A phenylalanine on one helix of the target, an EthD family reductase from Streptomyces apricus, marked one side of a site that extended to a hydrophobic patch of strand and loop residues. The binder was a 125-residue nanobody. All structures and binding changes were computed, and none was measured in the laboratory.

Target sequence: MIKMVMTLKRREGMTHDEFTHYQRNVHRPLLMSIPEAEQYIRRFVVSYPVPVPNCPEPDYDSVVETWFDTMDDLNALLFSENFLKTVDPDHKNFVDLNSFGSIISEEEVVIGADLTG

Starting nanobody sequence: DVQLVESGGGLVQPGGSLRLSCAASGRTSSIYLMGWFRQAPGKEREFVVAINWSGQTADAVSLEGRFTISRDNAKNTVYLQINSLRPEDTAVYYCASTNGIPLIISEFSVNADYWGQGTLVTVSS

Modelled complex:
């Protein structure tokens, strides 16, 4: 099991609220609409910053975490025709491509392995 | 570090074919994605095609499948096969690579870690 972690900053000309609206209502449904998403994604989580008193504004507008069984499954999604033609290019509509960051990671749960909500 | 060297550009007639090469050297085991971009006179650099370490490919839809990428892992080289050449294919062709997964595969030039110097392809009119 591997996890791709991405940090996303809104493109120039967007507010944070416009970015979160676009990601929730346009980009996320677009990703969920292709069959390869259901086939390869095991878990998909998006985190949005909350205001913290006396702290600087964060450097990014969301963190996206996507779990896959293997790197082959990750690549099967990213290089699928449906992803390349629809989901992949849609990132230009809301993301600053110069501020993108990512890692591929293995998750080690130290506390909370049995969280039930 | 990675160094990329393109070769194989030249003058060709319309309808002809050409094969470009990009030889990678240095820390080539760190490469996730290699690909080709082109820049025609007076235009922005544009994506042509890319290949990942497992041989999966992505190509620009507007190029109608005339551009095929392949790799030779033993030589650390990727190739661009260009078929049915047209005058509008005249451009400097650049090889690029990234060690990380880009956000947009067709826009990986934004996140490319290494670039070649380019090779000129001229298609006579």
């Amino acid at each position: 099991m591997i996890k791709m972690v991405m940090t996303l900053k809104r493109r120039e000309g967007m507010t944070h609220d416009e970015f979160t609206h676009y990601q929730r209502n346009v980009h996320r449904p677009l990703l969920m609409s292709i069959p390869e998403a259901e086939q390869y994604i095991r878990r998909f989580v998006v985190s949005y910053p909350v205001p913290v008193p006396n702290c600087p504004e964060p450097d990014y507008d969301s963190v996206v975490e996507t779990w896959f069984d293997t790197m082959d499954d990750l690549n099967a999604l990213l290089f699928s025709e449906n992803f390349l033609k629809t989901v992949d290019p849609d990132h230009k509509n809301f993301v600053d491509l110069n501020s993108f960051g990512s890692i591929i990671s293995e998750e080690e749960v130290v506390i909370g392995a049995d969280l039930t909500g | 570090d990675v160094q990329l060297v393109e070769s194989g550009g030249g003058l060709v007639q319309p309808g002809g074919s050409l094969r470009l090469s990009c030889a990678a050297s240095g820390r080539t085991s760190s490469i996730y994605l290699m690909g080709w971009f082109r820049q025609a006179p007076g235009k922005e650099r544009e994506f042509v095609v890319a290949i990942n370490w497992s041989g999966q490919t992505a190509d620009a839809v507007s190029l109608e499948g005339r551009f095929t990428i392949s790799r030779d892992n033993a030589k650390n080289t990727v190739y661009l096969q260009i078929n049915s050449l047209r005058p509008e294919d005249t451009a400097v062709y650049y090889c690029a690579s990234t060690n990380g997964i880009p956000l947009i595969i067709s826009e990986f030039s934004v996140n490319a870690d290494y670039w070649g110097q380019g090779t000129l392809v001229t298609v006579s009119s």

Residues were numbered sequentially along each chain, without an antibody scheme. In the starting model, the nanobody's Leu33 in CDR1 and Asn52, Gln56 and Ala58 in CDR2 surrounded that phenylalanine, the target's Phe79. CDR3 laid Ile101, Leu103, Ile104 and Ile105 across the adjoining surface, and its Glu107 formed a salt bridge with the target's Lys92. Each mutant was made from the baseline, the best design up to that point, and compared with it. All mutations were in the nanobody.

After mutation of asparagine 52 to valine and leucine 103 to threonine, predicted affinity stood far below the baseline. Asn52 had touched the target's Phe79, and Leu103 its Leu8, His91, Val95 and Phe100. The mutant could not be placed reliably, so its contacts offered no explanation.

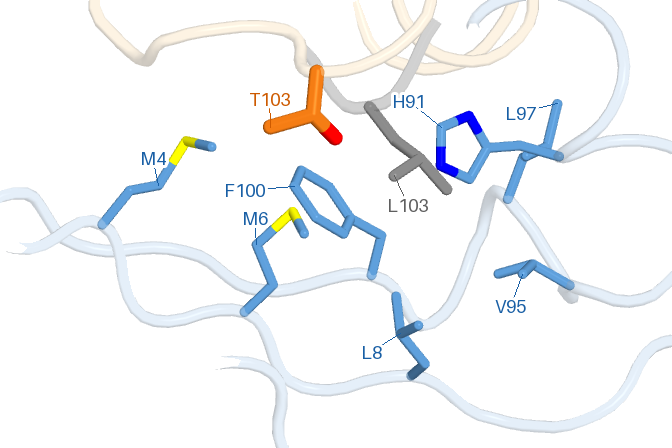
Leucine 103 to threonine, overlaid on the earlier pose, with the old side chain gray, the new one orange and target residues including Leu8, His91 and Phe100 blue. In every panel, a dashed line is a polar contact in that particular model; some don't hold up in repeat predictions, and the text doesn't count them.

Changing isoleucine 101 to leucine and isoleucine 104 to glycine sharply reduced predicted affinity. Leu101 kept the earlier packing and added a backbone hydrogen bond to the target's Ser102. Gly104, lacking a side chain, gave up packing against the target's Asp88, His91, Lys92 and Leu97. The salt bridge also disappeared, suggesting a wider disturbance of CDR3.

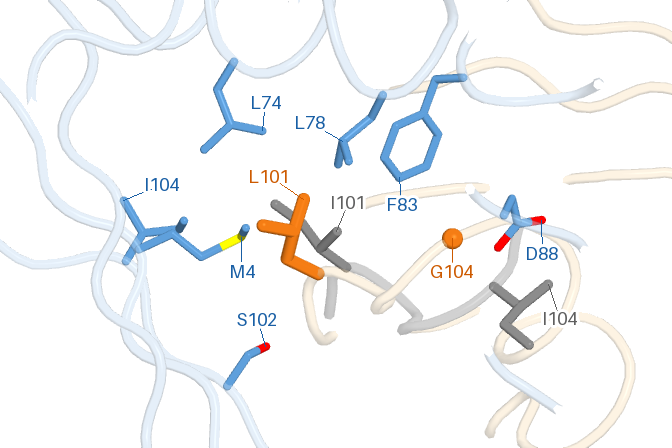
Isoleucine 101 to leucine and isoleucine 104 to glycine, with the target's Met4, Leu74 and Asp88.

Tryptophan 53 to serine and leucine 103 to histidine, placed in the baseline, shifted predicted binding unfavorably. Ser53 only grazed the target's Met71, where the tryptophan had rested. His103 gained a backbone hydrogen bond to the target's His91 but lost its Leu8, and the polar ring may have suited this hydrophobic patch poorly.

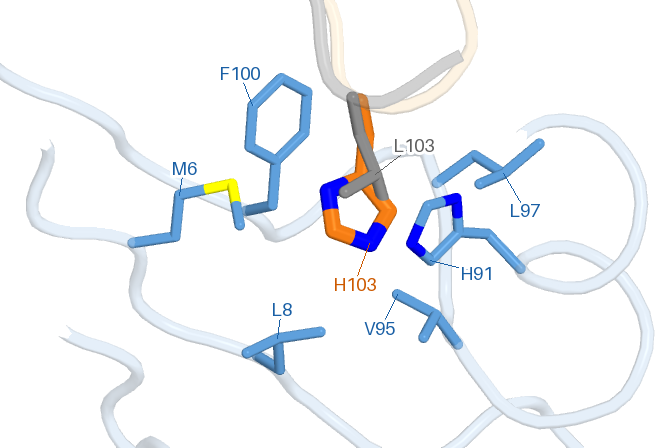
Leucine 103 to histidine, with the target's Leu8, His91 and Phe100.

The mutant containing asparagine 52 to lysine and asparagine 111 to leucine was predicted to bind much more loosely. Asn111 of CDR3 had only brushed the target's Leu97, whereas Asn52 lay against its Phe79. A long, charged lysine might fit badly there, but no dependable structure emerged to show this.

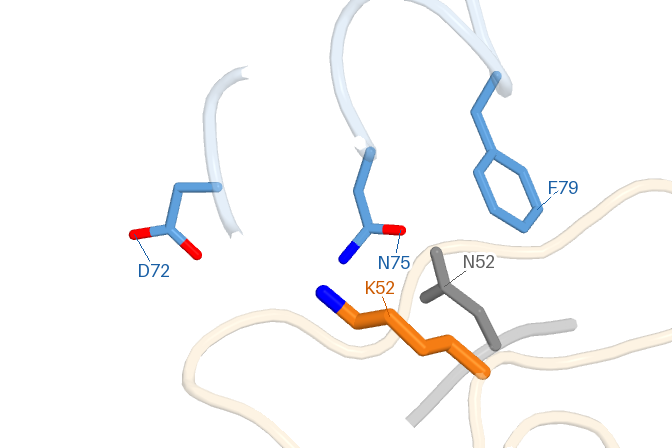
Asparagine 52 to lysine, with the target's Asp72, Asn75 and Phe79.

With isoleucine 101 to valine and serine 106 to threonine, computed affinity fell far below the baseline. The shorter Val101 retained the target's Ile104 but no longer reached its Met4 or Leu74. Thr106 formed hydrogen bonds with the target's Asp88, yet the nanobody's positions 103 and 104 lost packing, and the hydrophobic losses probably outweighed that gain.

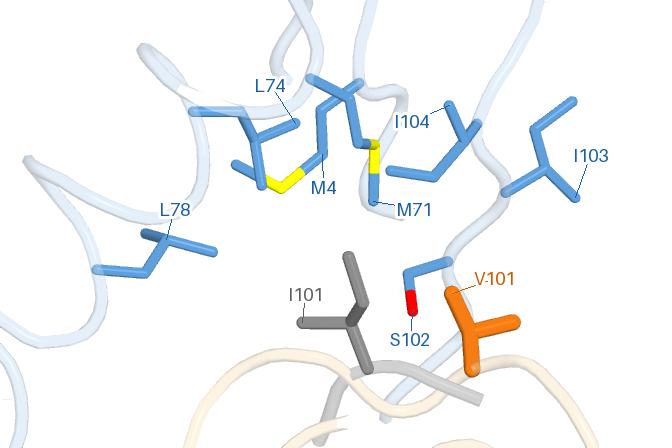
Isoleucine 101 to valine, with the target's Met4, Leu74 and Ile104.

Substituting asparagine 52 to isoleucine and alanine 58 to tryptophan greatly reduced predicted affinity. Both original residues had touched the target's Phe79, and Ala58 also met its Leu84. Crowding was plausible, although the mutant's placement was too uncertain to confirm it.

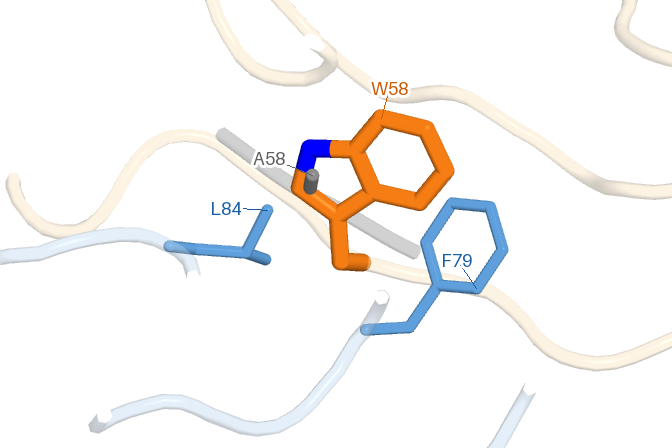
Alanine 58 to tryptophan, with the target's Phe79 and Leu84.

Introducing tryptophan 53 to serine and isoleucine 104 to valine shifted predicted binding favorably. Ser53 made no lasting contact, so tryptophan packing on the target's Met71 appeared dispensable. Val104 remained against the target's Asp88, His91 and Leu97, while the nanobody's Leu103 and Glu107 also reached Leu97. The smaller branched side chain may have let CDR3 settle differently, though neither mutation was tested alone. Both entered the baseline.

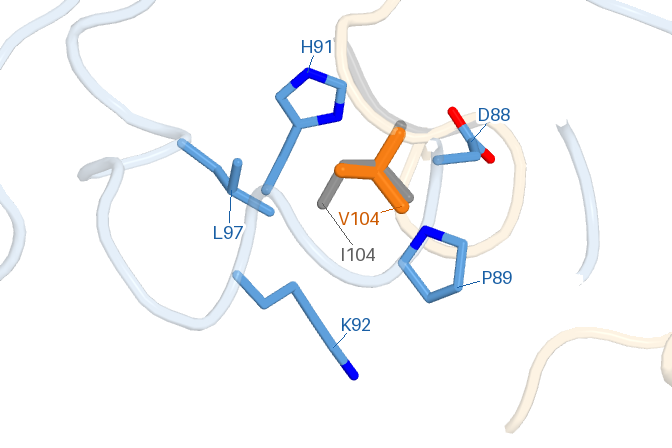
Isoleucine 104 to valine, with the target's Asp88, His91 and Leu97.

The sequence containing glutamine 56 to asparagine and asparagine 111 to glutamine was predicted to bind more tightly. The shorter Asn56 kept the target's Phe79 but released its Asn75, which now formed a hydrogen bond with the nanobody's Asn52. The longer Gln111 packed against the target's Leu97, and the Leu103 backbone bonded to the target's His91. These small adjustments probably improved the fit, and both mutations were carried forward.

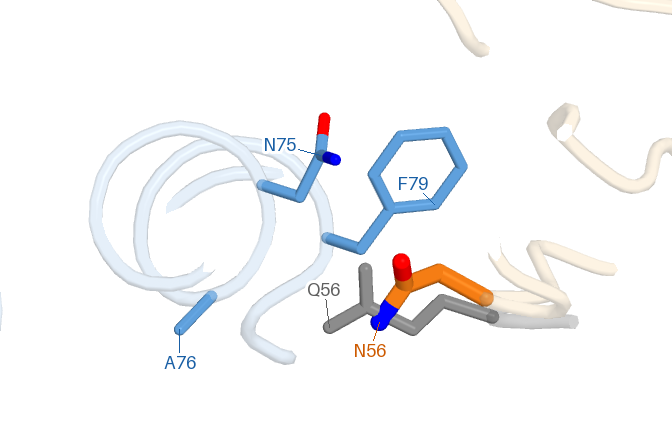
Glutamine 56 to asparagine, with the target's Asn75, Ala76 and Phe79.

Following leucine 103 to isoleucine and valine 104 to arginine, predicted affinity lay far below the baseline. Ile103, branched closer to the backbone, lost the target's Val95. Arg104 touched the target's Asp88, Pro89 and Leu97 without forming a salt bridge, so its charge may have gone uncompensated.

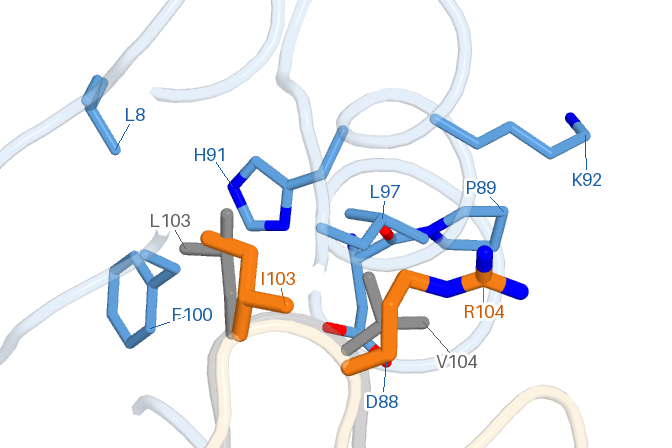
Leucine 103 to isoleucine and valine 104 to arginine, with the target's Asp88, Leu97 and Phe100.

The pair tyrosine 32 to asparagine and isoleucine 101 to methionine strongly reduced computed affinity. Asn32 in CDR1 lost the tyrosine's hydrogen bond to the target's Asn75. Met101 exchanged the target's Met4, Leu74 and Ile104 for its Leu78, suggesting that hydrophobicity without isoleucine's shape was insufficient.

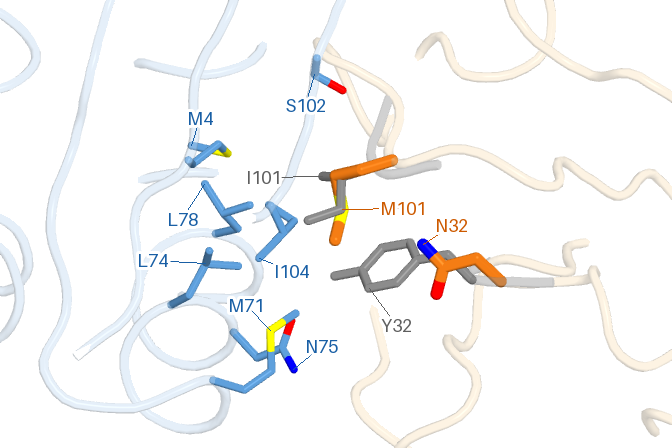
Isoleucine 101 to methionine and tyrosine 32 to asparagine, with the target's Met4, Asn75 and Leu78.

Serine 54 to aspartate and leucine 103 to lysine moved predicted binding far in the unfavorable direction. Asp54 in CDR2 gained a hydrogen bond to the target's Asn75 but brought a negative charge near its Asp72. Lys103 lost all of leucine's steady contacts, consistent with the cost of burying a charge among hydrophobic residues.

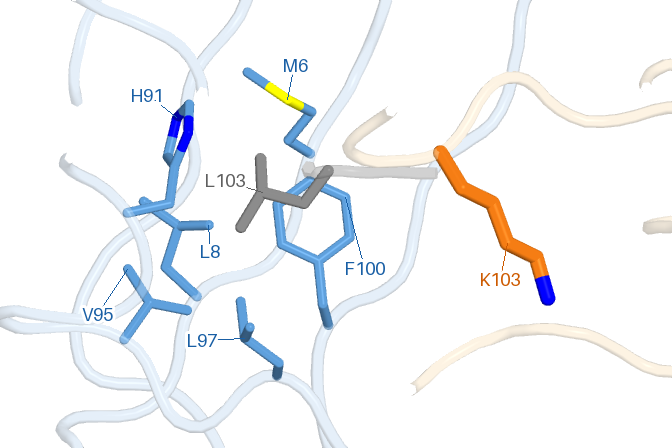
Leucine 103 to lysine, with the target's His91, Val95 and Phe100.

The mutant with alanine 58 to tyrosine and valine 104 to glycine was predicted to bind far more loosely. Tyr58 found no partners beyond the target's Phe79 and Leu84, which alanine already touched. Gly104 surrendered packing on the target's Asp88 and Leu97 and may have made the loop too flexible.

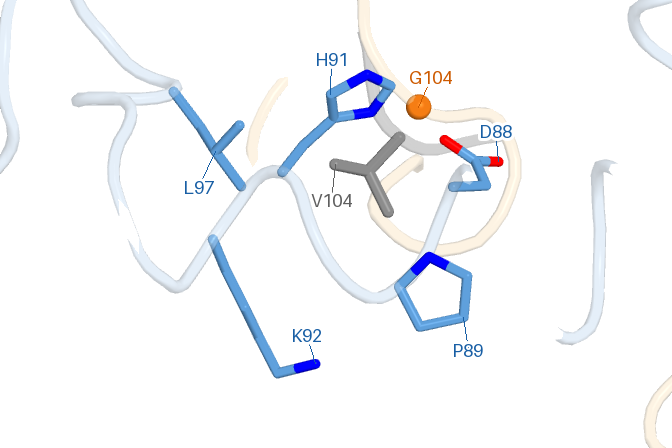
Valine 104 to glycine, with the target's Asp88, His91 and Leu97.

After serine 106 to threonine and glutamate 107 to aspartate, predicted affinity stood above the baseline. Thr106 preserved serine's hydrogen bonds to the target's Asp88 and, with its extra methyl group, added packing on the target's Leu84. Glu107 had drifted to the margin of the target's Lys92, and the shorter Asp107 restored the salt bridge. Both mutations were retained. Threonine's presence here suggested that Val101 had driven the earlier predicted loss, although the background differed.

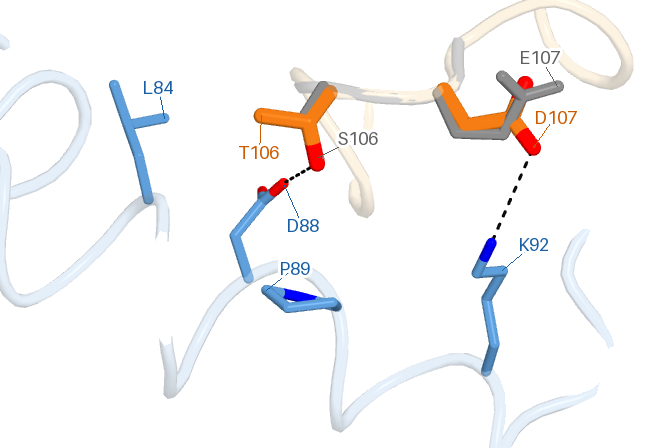
Serine 106 to threonine and glutamate 107 to aspartate, with the target's Leu84, Asp88 and Lys92.

Substituting asparagine 52 to threonine and leucine 103 to threonine reduced predicted affinity. Thr52 still met the target's Phe79, but the hydrogen bonds from positions 52 and 54 to the target's Asn75 vanished. Thr103 kept leucine's partners, though presumably with less hydrophobic surface.

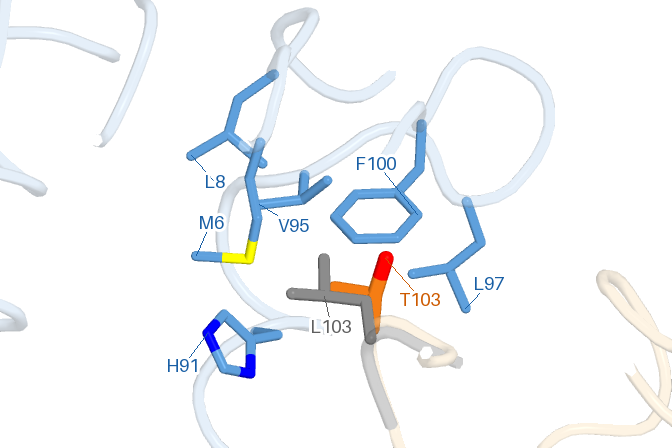
Leucine 103 to threonine, with the target's His91, Val95 and Leu97.

Tyrosine 32 to glutamate with leucine 103 to threonine shifted computed binding unfavorably. Glu32 did not replace the tyrosine's hydrogen bond to the target's Asn75, and Ser54 lost its bond to the same residue. Thr103 fell short of the target's Val95, so both polar and hydrophobic losses could have contributed.

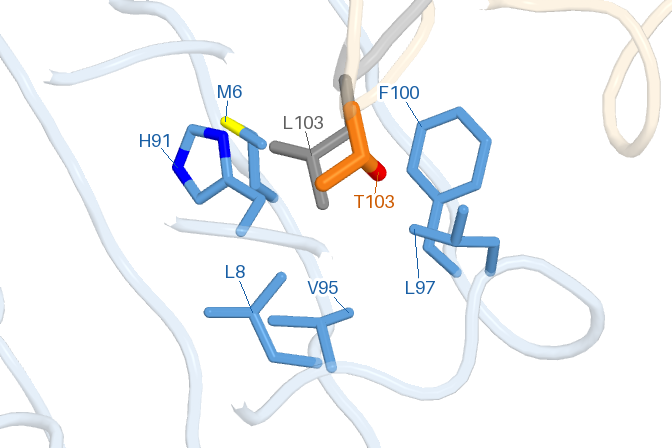
Leucine 103 to threonine, with the target's Val95, Leu97 and Phe100.

The sequence containing alanine 58 to leucine and isoleucine 105 to asparagine was predicted to bind much more loosely. Leu58 added bulk without new partners. Asn105 kept the backbone hydrogen bond to the target's Asp88 but lost its Leu78, and placed an amide against the target's Phe79 and Leu84, probably a poor chemical match.

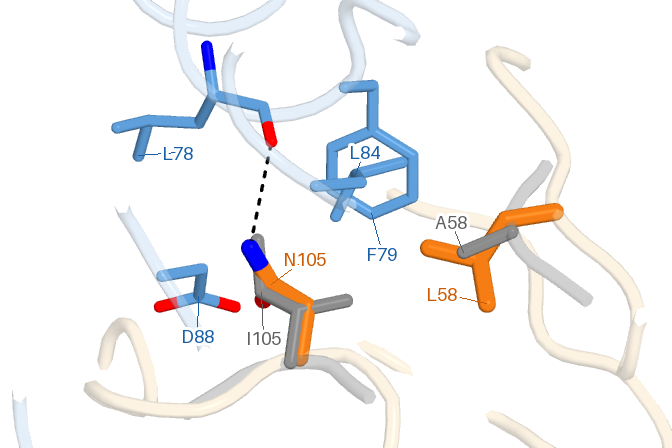
Isoleucine 105 to asparagine and alanine 58 to leucine, with the target's Leu78, Phe79 and Leu84.

With leucine 103 to tyrosine and threonine 106 to valine, predicted affinity stood below the baseline. Tyr103 extended to the target's Met6 and Leu8, but Val106 lacked the hydroxyl that had bonded to the target's Asp88. The Asp107 salt bridge and some Val104 packing were also lost, apparently outweighing the added reach.

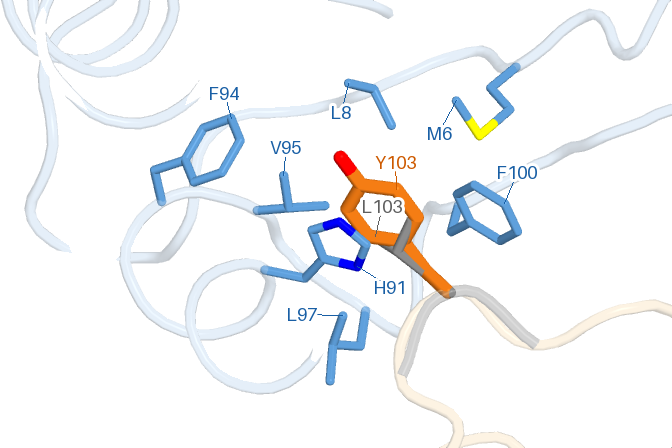
Leucine 103 to tyrosine, with the target's Met6, Leu8 and Phe100.

Changing leucine 33 to phenylalanine and leucine 103 to tyrosine greatly reduced predicted affinity. Phe33, like leucine, touched only the target's Phe79. Tyr103 again reached the target's Met6 and Leu8 but stopped packing on its His91, and Val104 came away from the target's Asp88. The larger rings may have strained the fit, though the contacts did not account for so large a loss.

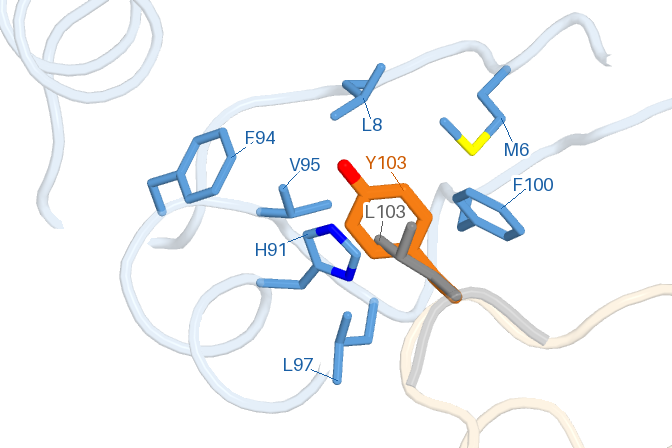
Leucine 103 to tyrosine, with the target's Met6, Leu8 and His91.

The best design overall combined tryptophan 53 to serine, glutamine 56 to asparagine, isoleucine 104 to valine, serine 106 to threonine, glutamate 107 to aspartate and asparagine 111 to glutamine. It was predicted to bind far better than the starting nanobody, and its interface was modelled with confidence.

Final nanobody sequence: DVQLVESGGGLVQPGGSLRLSCAASGRTSSIYLMGWFRQAPGKEREFVVAINSSGNTADAVSLEGRFTISRDNAKNTVYLQINSLRPEDTAVYYCASTNGIPLVITDFSVQADYWGQGTLVTVSS

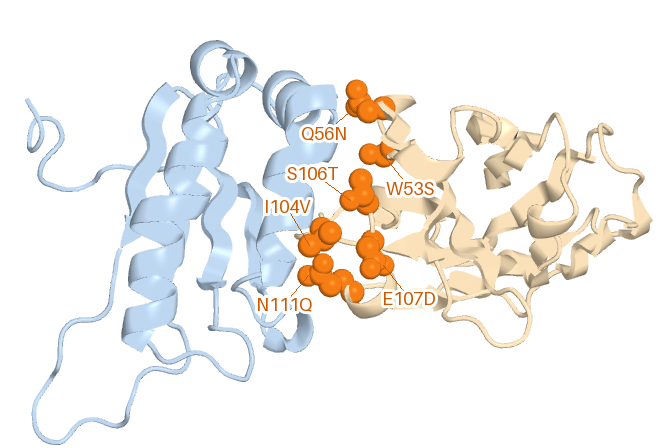
The whole final complex, with the target pale blue, the nanobody pale orange and the side chains that differ from the start as orange spheres.

Because mutations came in pairs, the preferences at individual positions remained inferences. The predictions favored an aliphatic CDR3 core: Ile101 against the target's Met4 and Ile104, Leu103 against its His91, Val95, Leu97 and Phe100, Val104 beside its Asp88 and Leu97, and Ile105 against its Leu78, Phe79 and Leu84. Next to this core, they favored a hydroxyl at position 106 for the target's Asp88 and a short acidic side chain at 107 for its Lys92. The target's Phe79 was best surrounded by the modestly sized Leu33, Asn52, Asn56 and Ala58, while Tyr32, Asn52 and Ser54 supplied hydrogen bonds to the target's Asn75.

The predictions disfavored mutants that replaced the nanobody's Tyr32, Asn52, Ile101 or Leu103, even conservatively, or that enlarged position 33 or 58. They also argued against glycine or arginine at 104, a polar residue at 105 and an acid at 54 near the target's Asp72. Overall, they favored preserving the shape of the hydrophobic core and making small adjustments in side-chain length around it.